# Mutating an antibody Fv against a Caudoviricetes DNA ligase

The target was a DNA ligase from Caudoviricetes, possibly a single domain of it.

Target sequence: MARPSTPKMPVSKTLISEVLQRVSNAKTKAAKVEILQEYKSPALTKILLCNFAKSIGFVFPSGETPYTPSERPAGVEHQLLFTEHRMIDKMITKTVNGVTLYGCSGAPKPRIQQIKKEQLWIQLLEVLHADEAAILDAIKDKQLHKRYKITRQNVIDAFPELGLQDE

Starting Fv, numbered sequentially along each chain: VH: QVQLVQSGAEVKKPGASVKVSCKASGYTFTKYVLHWVRQAPGQGLEWVGWINPKSGKTFYAQKFRGRVTMTRDTSISTAYMELSRLRSDDTAVYYCARLPVILMDPDDAYWGRGTLVTVSS VL: QAVLTQPPSVSGAPGQRVTISCTGSSSNIGAFLGFHWYQQLPGTAPKLLIYGDDLRPSGVPDRFSGSKSGTSASLAITGLQAEDEADYYCQSAGNYSPDWVFGGGTQLTVL

In silico complex, binder last:
Amino acid sequence: MARPSTPKMPVSKTLISEVLQRVSNAKTKAAKVEILQEYKSPALTKILLCNFAKSIGFVFPSGETPYTPSERPAGVEHQLLFTEHRMIDKMITKTVNGVTLYGCSGAPKPRIQQIKKEQLWIQLLEVLHADEAAILDAIKDKQLHKRYKITRQNVIDAFPELGLQDE
Amino acid sequence: QVQLVQSGAEVKKPGASVKVSCKASGYTFTKYVLHWVRQAPGQGLEWVGWINPKSGKTFYAQKFRGRVTMTRDTSISTAYMELSRLRSDDTAVYYCARLPVILMDPDDAYWGRGTLVTVSS
Amino acid sequence: QAVLTQPPSVSGAPGQRVTISCTGSSSNIGAFLGFHWYQQLPGTAPKLLIYGDDLRPSGVPDRFSGSKSGTSASLAITGLQAEDEADYYCQSAGNYSPDWVFGGGTQLTVL
């Protein structure tokens, strides 16, 4: 899985919520950017894109999703955003010049019926670690700021490939 | 039209420094990250690093850390790359470029014409 | 340590189809930004040919196409023409580092 020569977090063990909490607790903008870059992963970048990009939206109503958070204790197997972030693409749209496209890559038509997306959304939230499910529900409404002190500019400086700076 | 106009060719001796400029026009300079990419004669493209002109934040490829400095002057929409302690294997064409990002669609890339830097005794 | 590997050269006759591969490690590169492809004619700056794995910018003929399968990206050129003789580069960003990475390049010869 990961492997590169640069020291990285173990493949499966650090929750996205733990990464975001460390970024939130950092005392300078420079430190926040360094932590974001140190813990870069496809899951982290997808979560931040979905929360901060104005052109990205979820296909679900605003407001808390009615799911039953996992009650499994620490150390019991959960599904993790590290592996499950690809499901997010089934749940989002991208607006380009007034045109609605589907998924991060921008398909012209939805690939999954709306009722199936709603079922998958609830199922995903219920199998994830509770702290990661809370992140997904927060980013659905662009509310990550209620949980973590992370600004749009922090993400722009960490991950220019997202294109957040140009709206 | 988007244009990236680079400074002219340079000839340097080993151990010297070179500073290449890239003047942007046709778009809001601070909205887009600029990359520096080099190409030695007969060789492939090699990424050197990027600068965010709005914040001044940079990130450099590991090979160049400690020798490269990227800066900008937003008042004249110009980015700079300075490479120090030059060696003969730094001889290359140095490009500035705007490269595709996720949220742009349709996505475009814009390259300067390149600046040849020759390092010889 | 993200690396993109391309064959050093490929060739084809006019009218034929050629493909150029670009392989990264499955965990290191290309999962989010996708793969971009550039054409470089002799003596010129690179030109964007494909972005985001398979999207063509305006002005690029549809005989150029891109795809991704597993850990590899591929550029296909159909109806090969003499003017396609150039160097081709794939490019992406690291999955786990802020690095941007170009492949080593592929020299296409039209026979």

All structures and binding effects here were computed, and only experiments could confirm them.

## 1. Heavy V101→T

Heavy V101, in CDR-H3, rested against target E161 and G163. Changing it to threonine was expected to leave binding about as it was, so the starting design remained the running best.

Threonine kept those contacts and hydrogen-bonded to target D166, while heavy M104 met D166 and light A31 met target P42. However, heavy T30, K31 and N52 lost their hydrogen bonds to target Q165. The gains and losses may have cancelled out.

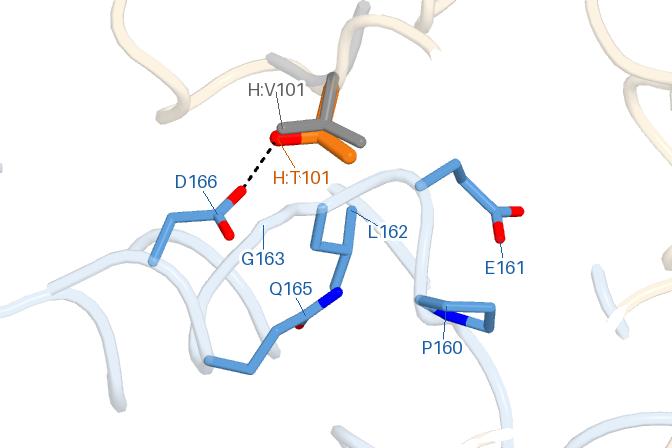
Heavy V101→T, with the old side chain in gray, the new one in orange, and target residues including E161, G163 and D166 in blue. Throughout, dashed lines are the polar contacts of just the one model drawn; the text goes by what most predictions agree on, which may be fewer bonds.

## 2. Light F32→P

The ring of light F32, in CDR-L1, lay against target T45, K46, L49 and L162. What proline produced here was far weaker predicted binding.

The variant could not be placed reliably on the target. Proline lacks the broad face of phenylalanine and constrains the backbone, so it probably left this patch poorly covered.

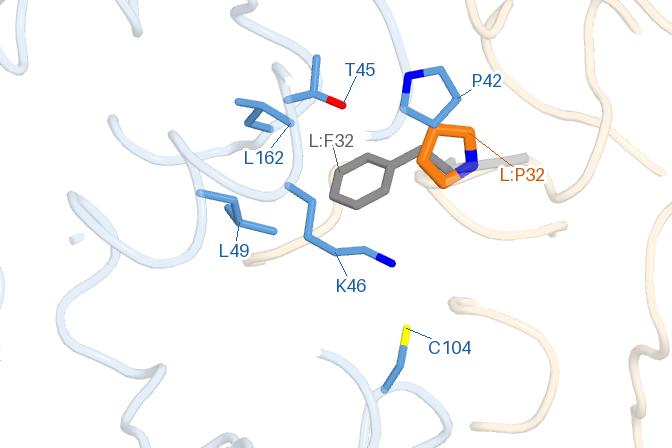
Light F32→P beside target T45, K46, L49 and L162.

## 3. Light S97→W

Light S97, in CDR-L3, made a backbone hydrogen bond with target K40. With tryptophan in its place, modelled engagement of the target waned sharply.

No dependable binding mode emerged. A backbone bond needs the loop to sit at the proper distance, and the bulky indole may have prevented that.

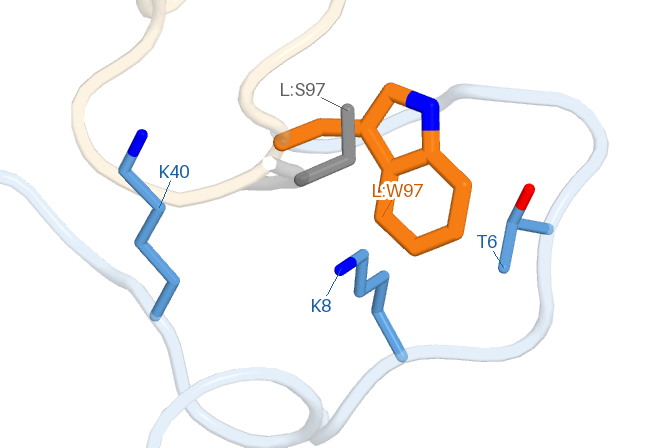
Light S97→W, laid onto the earlier design's pose, near target T6, K8 and K40.

## 4. Light A31→F

Next came phenylalanine at light A31, a CDR-L1 residue that only grazed target P42. The predicted call: greatly reduced binding.

The complex was too uncertain to reveal new contacts. A slight contact does not always mean spare room, and a ring may not have fitted where a methyl group did.

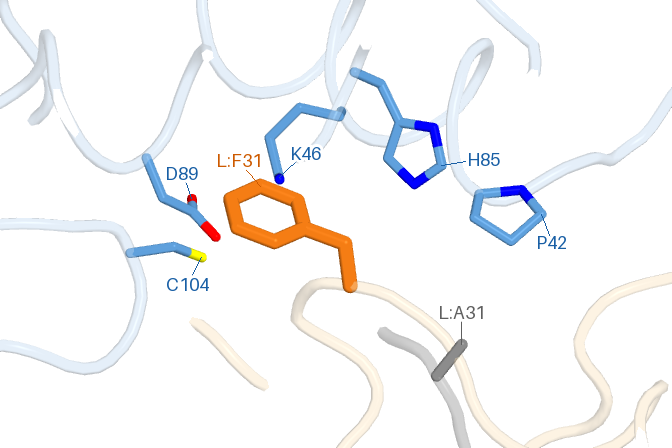
Light A31→F, overlaid on the earlier pose, with target P42, K46, H85 and D89.

## 5. Heavy V101→W

This mutation put tryptophan where heavy V101 touched target E161 and G163. Under V101→W, the interface was predicted to become much weaker.

The Fv had no well-defined position on the target. Since the valine-sized threonine had been tolerated, bulk was the likely problem: packing against a glycine means sitting close to the target's backbone.

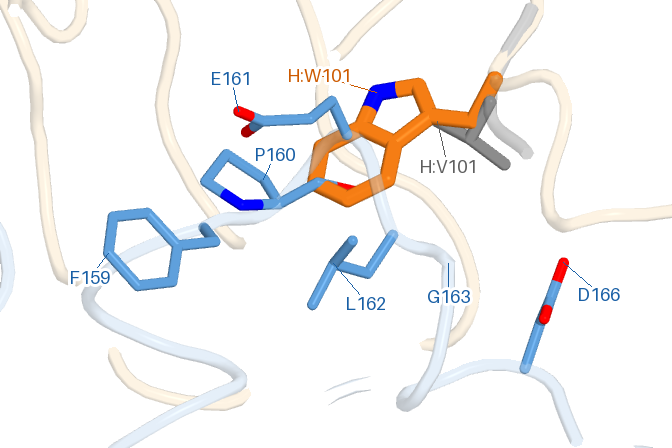
Heavy V101→W, superimposed on the earlier pose, beside target E161, G163 and D166.

## 6. Light Y96→P

Light Y96, in CDR-L3, contacted target S41, P42 and F82. The proline variant was built from the running best, and was computed to be by far the weaker binder.

Its placement was unresolved. Aromatic rings pack well against proline and phenylalanine, so losing the tyrosine ring probably mattered, and the new proline may also have bent the loop.

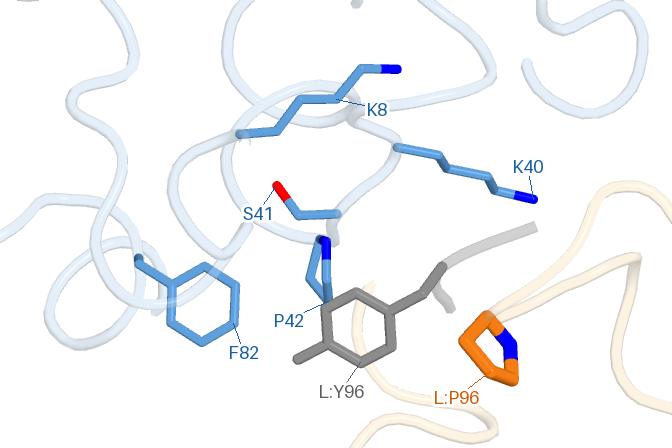
Light Y96→P next to target S41, P42 and F82.

## 7. Light F32→H

Histidine replaced light F32, which lay on target T45, K46, L49 and L162. The mutation was expected to weaken binding severely.

No trustworthy complex came out. Histidine is aromatic, but smaller and more polar than phenylalanine. Together with the proline result, this suggested that the target's leucines and the hydrocarbon stem of its K46 favored a large, nonpolar partner.

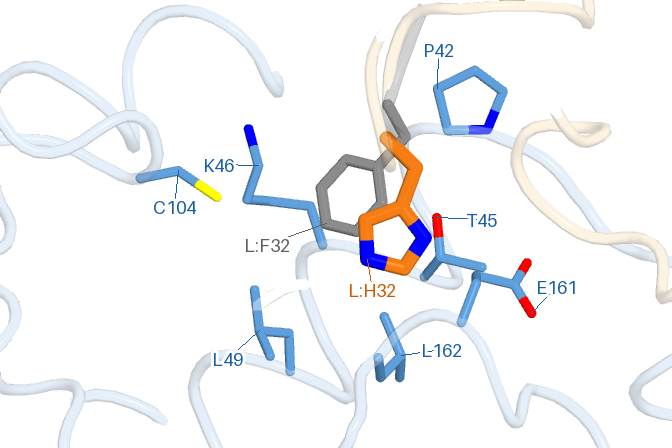
Light F32→H, laid onto the earlier pose, among target T45, K46, L49 and L162.

## 8. Light N28→Q

Light N28, in CDR-L1, had no consistent contact with the target. Lengthening it to glutamine produced much weaker predicted binding.

The variant's orientation was uncertain, and the contacts did not explain the loss. One possibility was that asparagine helped shape the loop carrying light F32.

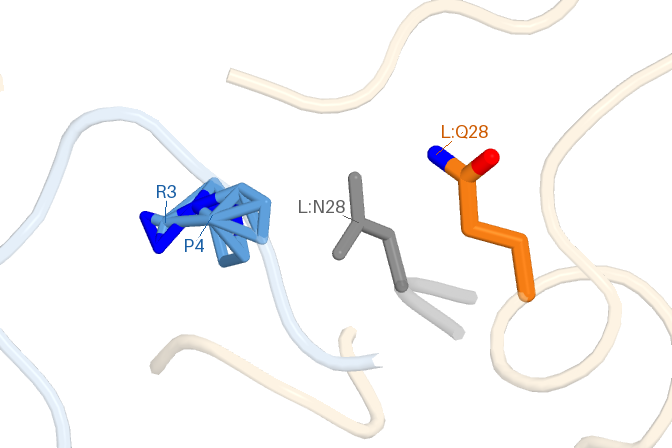
Light N28→Q, overlaid on the earlier pose, with target R3 and P4.

## 9. Light Y96→D

Aspartate took the place of light Y96, the ring against target S41, P42 and F82. Computed engagement of the target fell steeply.

As with proline, no reliable arrangement was found. Both mutations removed the ring, making lost packing the simplest shared explanation. Aspartate also brought a charge that would be costly to bury against nonpolar side chains.

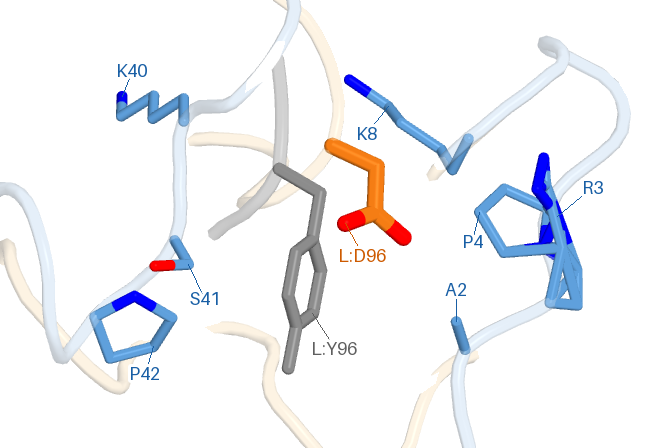
Light Y96→D, superimposed on the earlier pose, near target K40, S41 and P42.

## 10. Heavy I102→Y

Heavy I102, in CDR-H3, touched target L162 and shared a backbone-to-backbone hydrogen bond with target E161. The predicted call for tyrosine: enhanced binding. This variant became the running best.

Tyrosine preserved both interactions and also reached target L49 and K94. Its longer side chain suits such a mixed surface, offering a ring to the leucines and a polar tip near the lysine. That reach apparently outweighed the loss of the hydrogen bonds from heavy T30, K31 and N52 to target Q165.

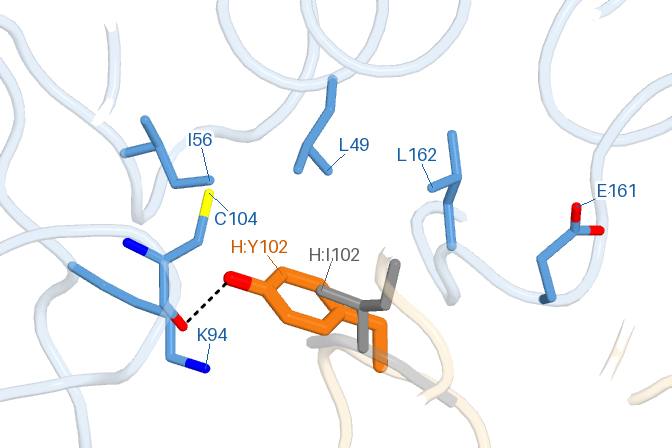
Heavy I102→Y among target L49, K94, E161 and L162.

## 11. Heavy V101→T

With heavy Y102 in place, threonine was tried again at heavy V101, which still touched target E161 and G163. Under this mutation, the modelled interface became stronger, and the running best now carried both changes.

Threonine again kept valine's packing and added a hydrogen bond to target D166, although light F32 lost touch with target L162. Why the different outcome? The bonds to target Q165 were already gone, so the new bond may have come without its earlier cost. A mutation's value can depend on its neighbors.

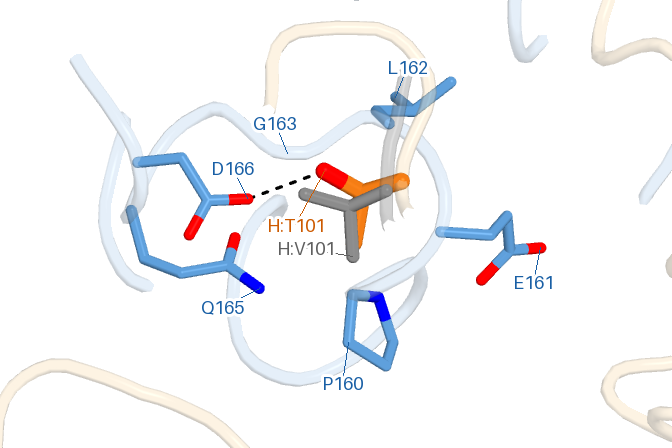
Heavy V101→T beside target E161, G163, Q165 and D166.

## 12. Heavy M104→T

In the running best, heavy M104 of CDR-H3 leaned on target D166. The threonine variant built from it was predicted to be the weaker binder and was set aside.

The shorter side chain only brushed D166. Light F32 regained target L162, but light L33 lost target E161. Methionine's length and flexibility probably let it span a gap that threonine could not.

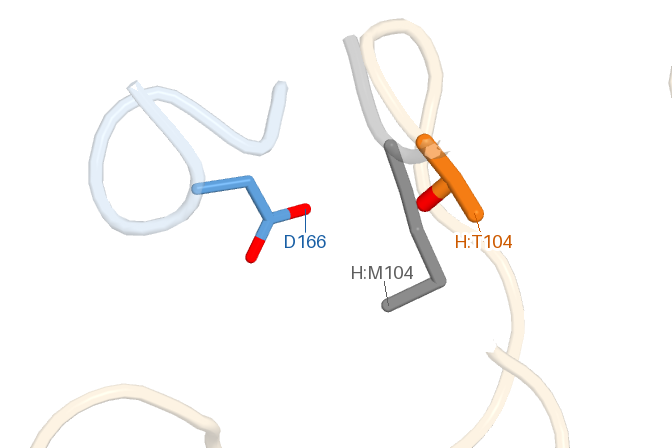
Heavy M104→T next to target D166.

## 13. Heavy L103→T

Heavy L103, in CDR-H3, nestled among target L49, L162, G163, L164 and E167, its backbone hydrogen-bonded to that of L162. Threonine here was expected to weaken binding greatly, and was not kept.

It touched only target G163 and D166, and the backbone bond disappeared, though light F32 recovered its contact with target L162. A short, polar, beta-branched side chain was probably a poor match for this leucine-lined patch.

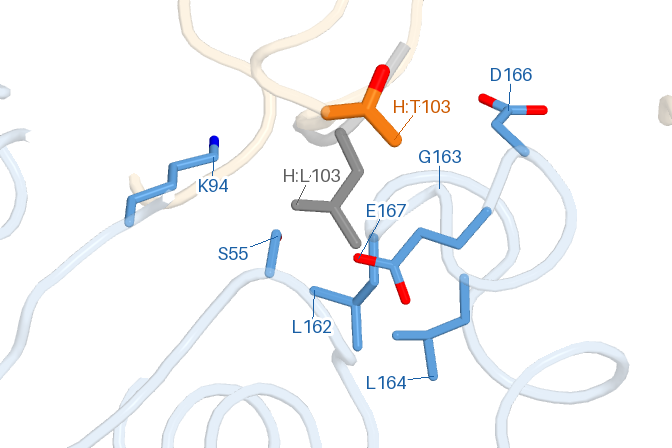
Heavy L103→T with target L162, G163, L164 and D166.

## 14. Light A93→T

Light A93, in CDR-L3, sat against target E161. What threonine produced was tighter predicted binding, and the mutation joined the running best.

Threonine kept the E161 contact, while light W100 gained one with target P160. No new hydrogen bond appeared, so the benefit may have come from snugger packing that settled the nearby tryptophan.

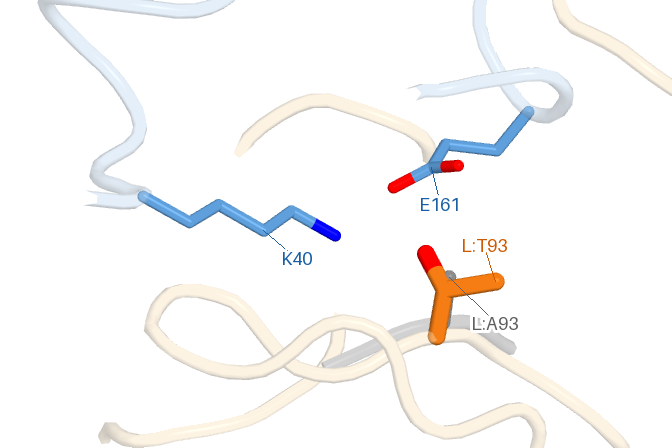
Light A93→T near target K40 and E161.

## 15. Heavy L103→I

Isoleucine replaced heavy L103, which contacted target L49, G163, L164 and E167 and paired backbones with target L162. Predicted engagement of the target waned dramatically, so leucine stayed.

Isoleucine retained all those interactions, so the contacts did not account for the drop. Like threonine, it branches at the beta carbon, which may have strained the loop or spoiled the fit.

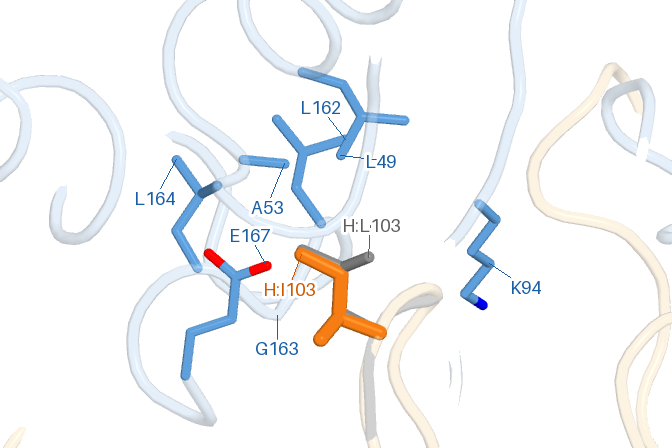
Heavy L103→I among target L49, L162, G163, L164 and E167.

## The final design

The overall best combined heavy V101→T/I102→Y with light A93→T. It was predicted to bind far better than the starting design, and its interface was modelled with confidence.

Final Fv: VH: QVQLVQSGAEVKKPGASVKVSCKASGYTFTKYVLHWVRQAPGQGLEWVGWINPKSGKTFYAQKFRGRVTMTRDTSISTAYMELSRLRSDDTAVYYCARLPTYLMDPDDAYWGRGTLVTVSS VL: QAVLTQPPSVSGAPGQRVTISCTGSSSNIGAFLGFHWYQQLPGTAPKLLIYGDDLRPSGVPDRFSGSKSGTSASLAITGLQAEDEADYYCQSTGNYSPDWVFGGGTQLTVL

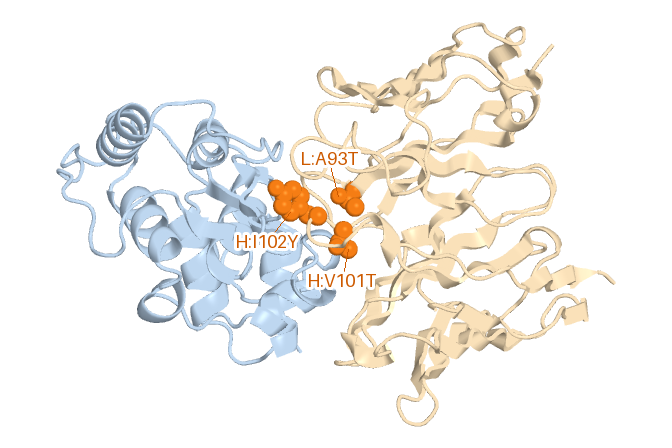
The whole final complex, with the target in pale blue, the Fv in pale orange, and heavy T101, heavy Y102 and light T93 as orange spheres.

## What this target wants from a binder

The predictions favored a CDR-H3 that paired backbones with target E161 and L162 through heavy positions 102 and 103. Tyrosine suited heavy 102, reaching target L49 and K94. Leucine at heavy 103 was strongly preferred to either beta-branched replacement. Alongside the tyrosine, heavy 101 did best as a small hydrogen-bond donor to target D166, and heavy 104 as a long side chain touching the same residue.

On the light chain, the predictions favored large aromatics: F32 against target T45, K46 and L49, and Y96 against target P42 and F82. Threonine was preferred to alanine at light 93. Backbone bonds from light G94 and S97 to target K40 persisted in the final design, as did hydrogen bonds from heavy N52 and S55 to target D157, though of these only light S97 was varied.

The models argued against bulky rings at heavy 101, light 31 and light 97, and against proline or smaller polar residues at light 32 and 96. They also counselled care with conservative swaps, since light N28→Q and heavy L103→I each carried a large predicted cost.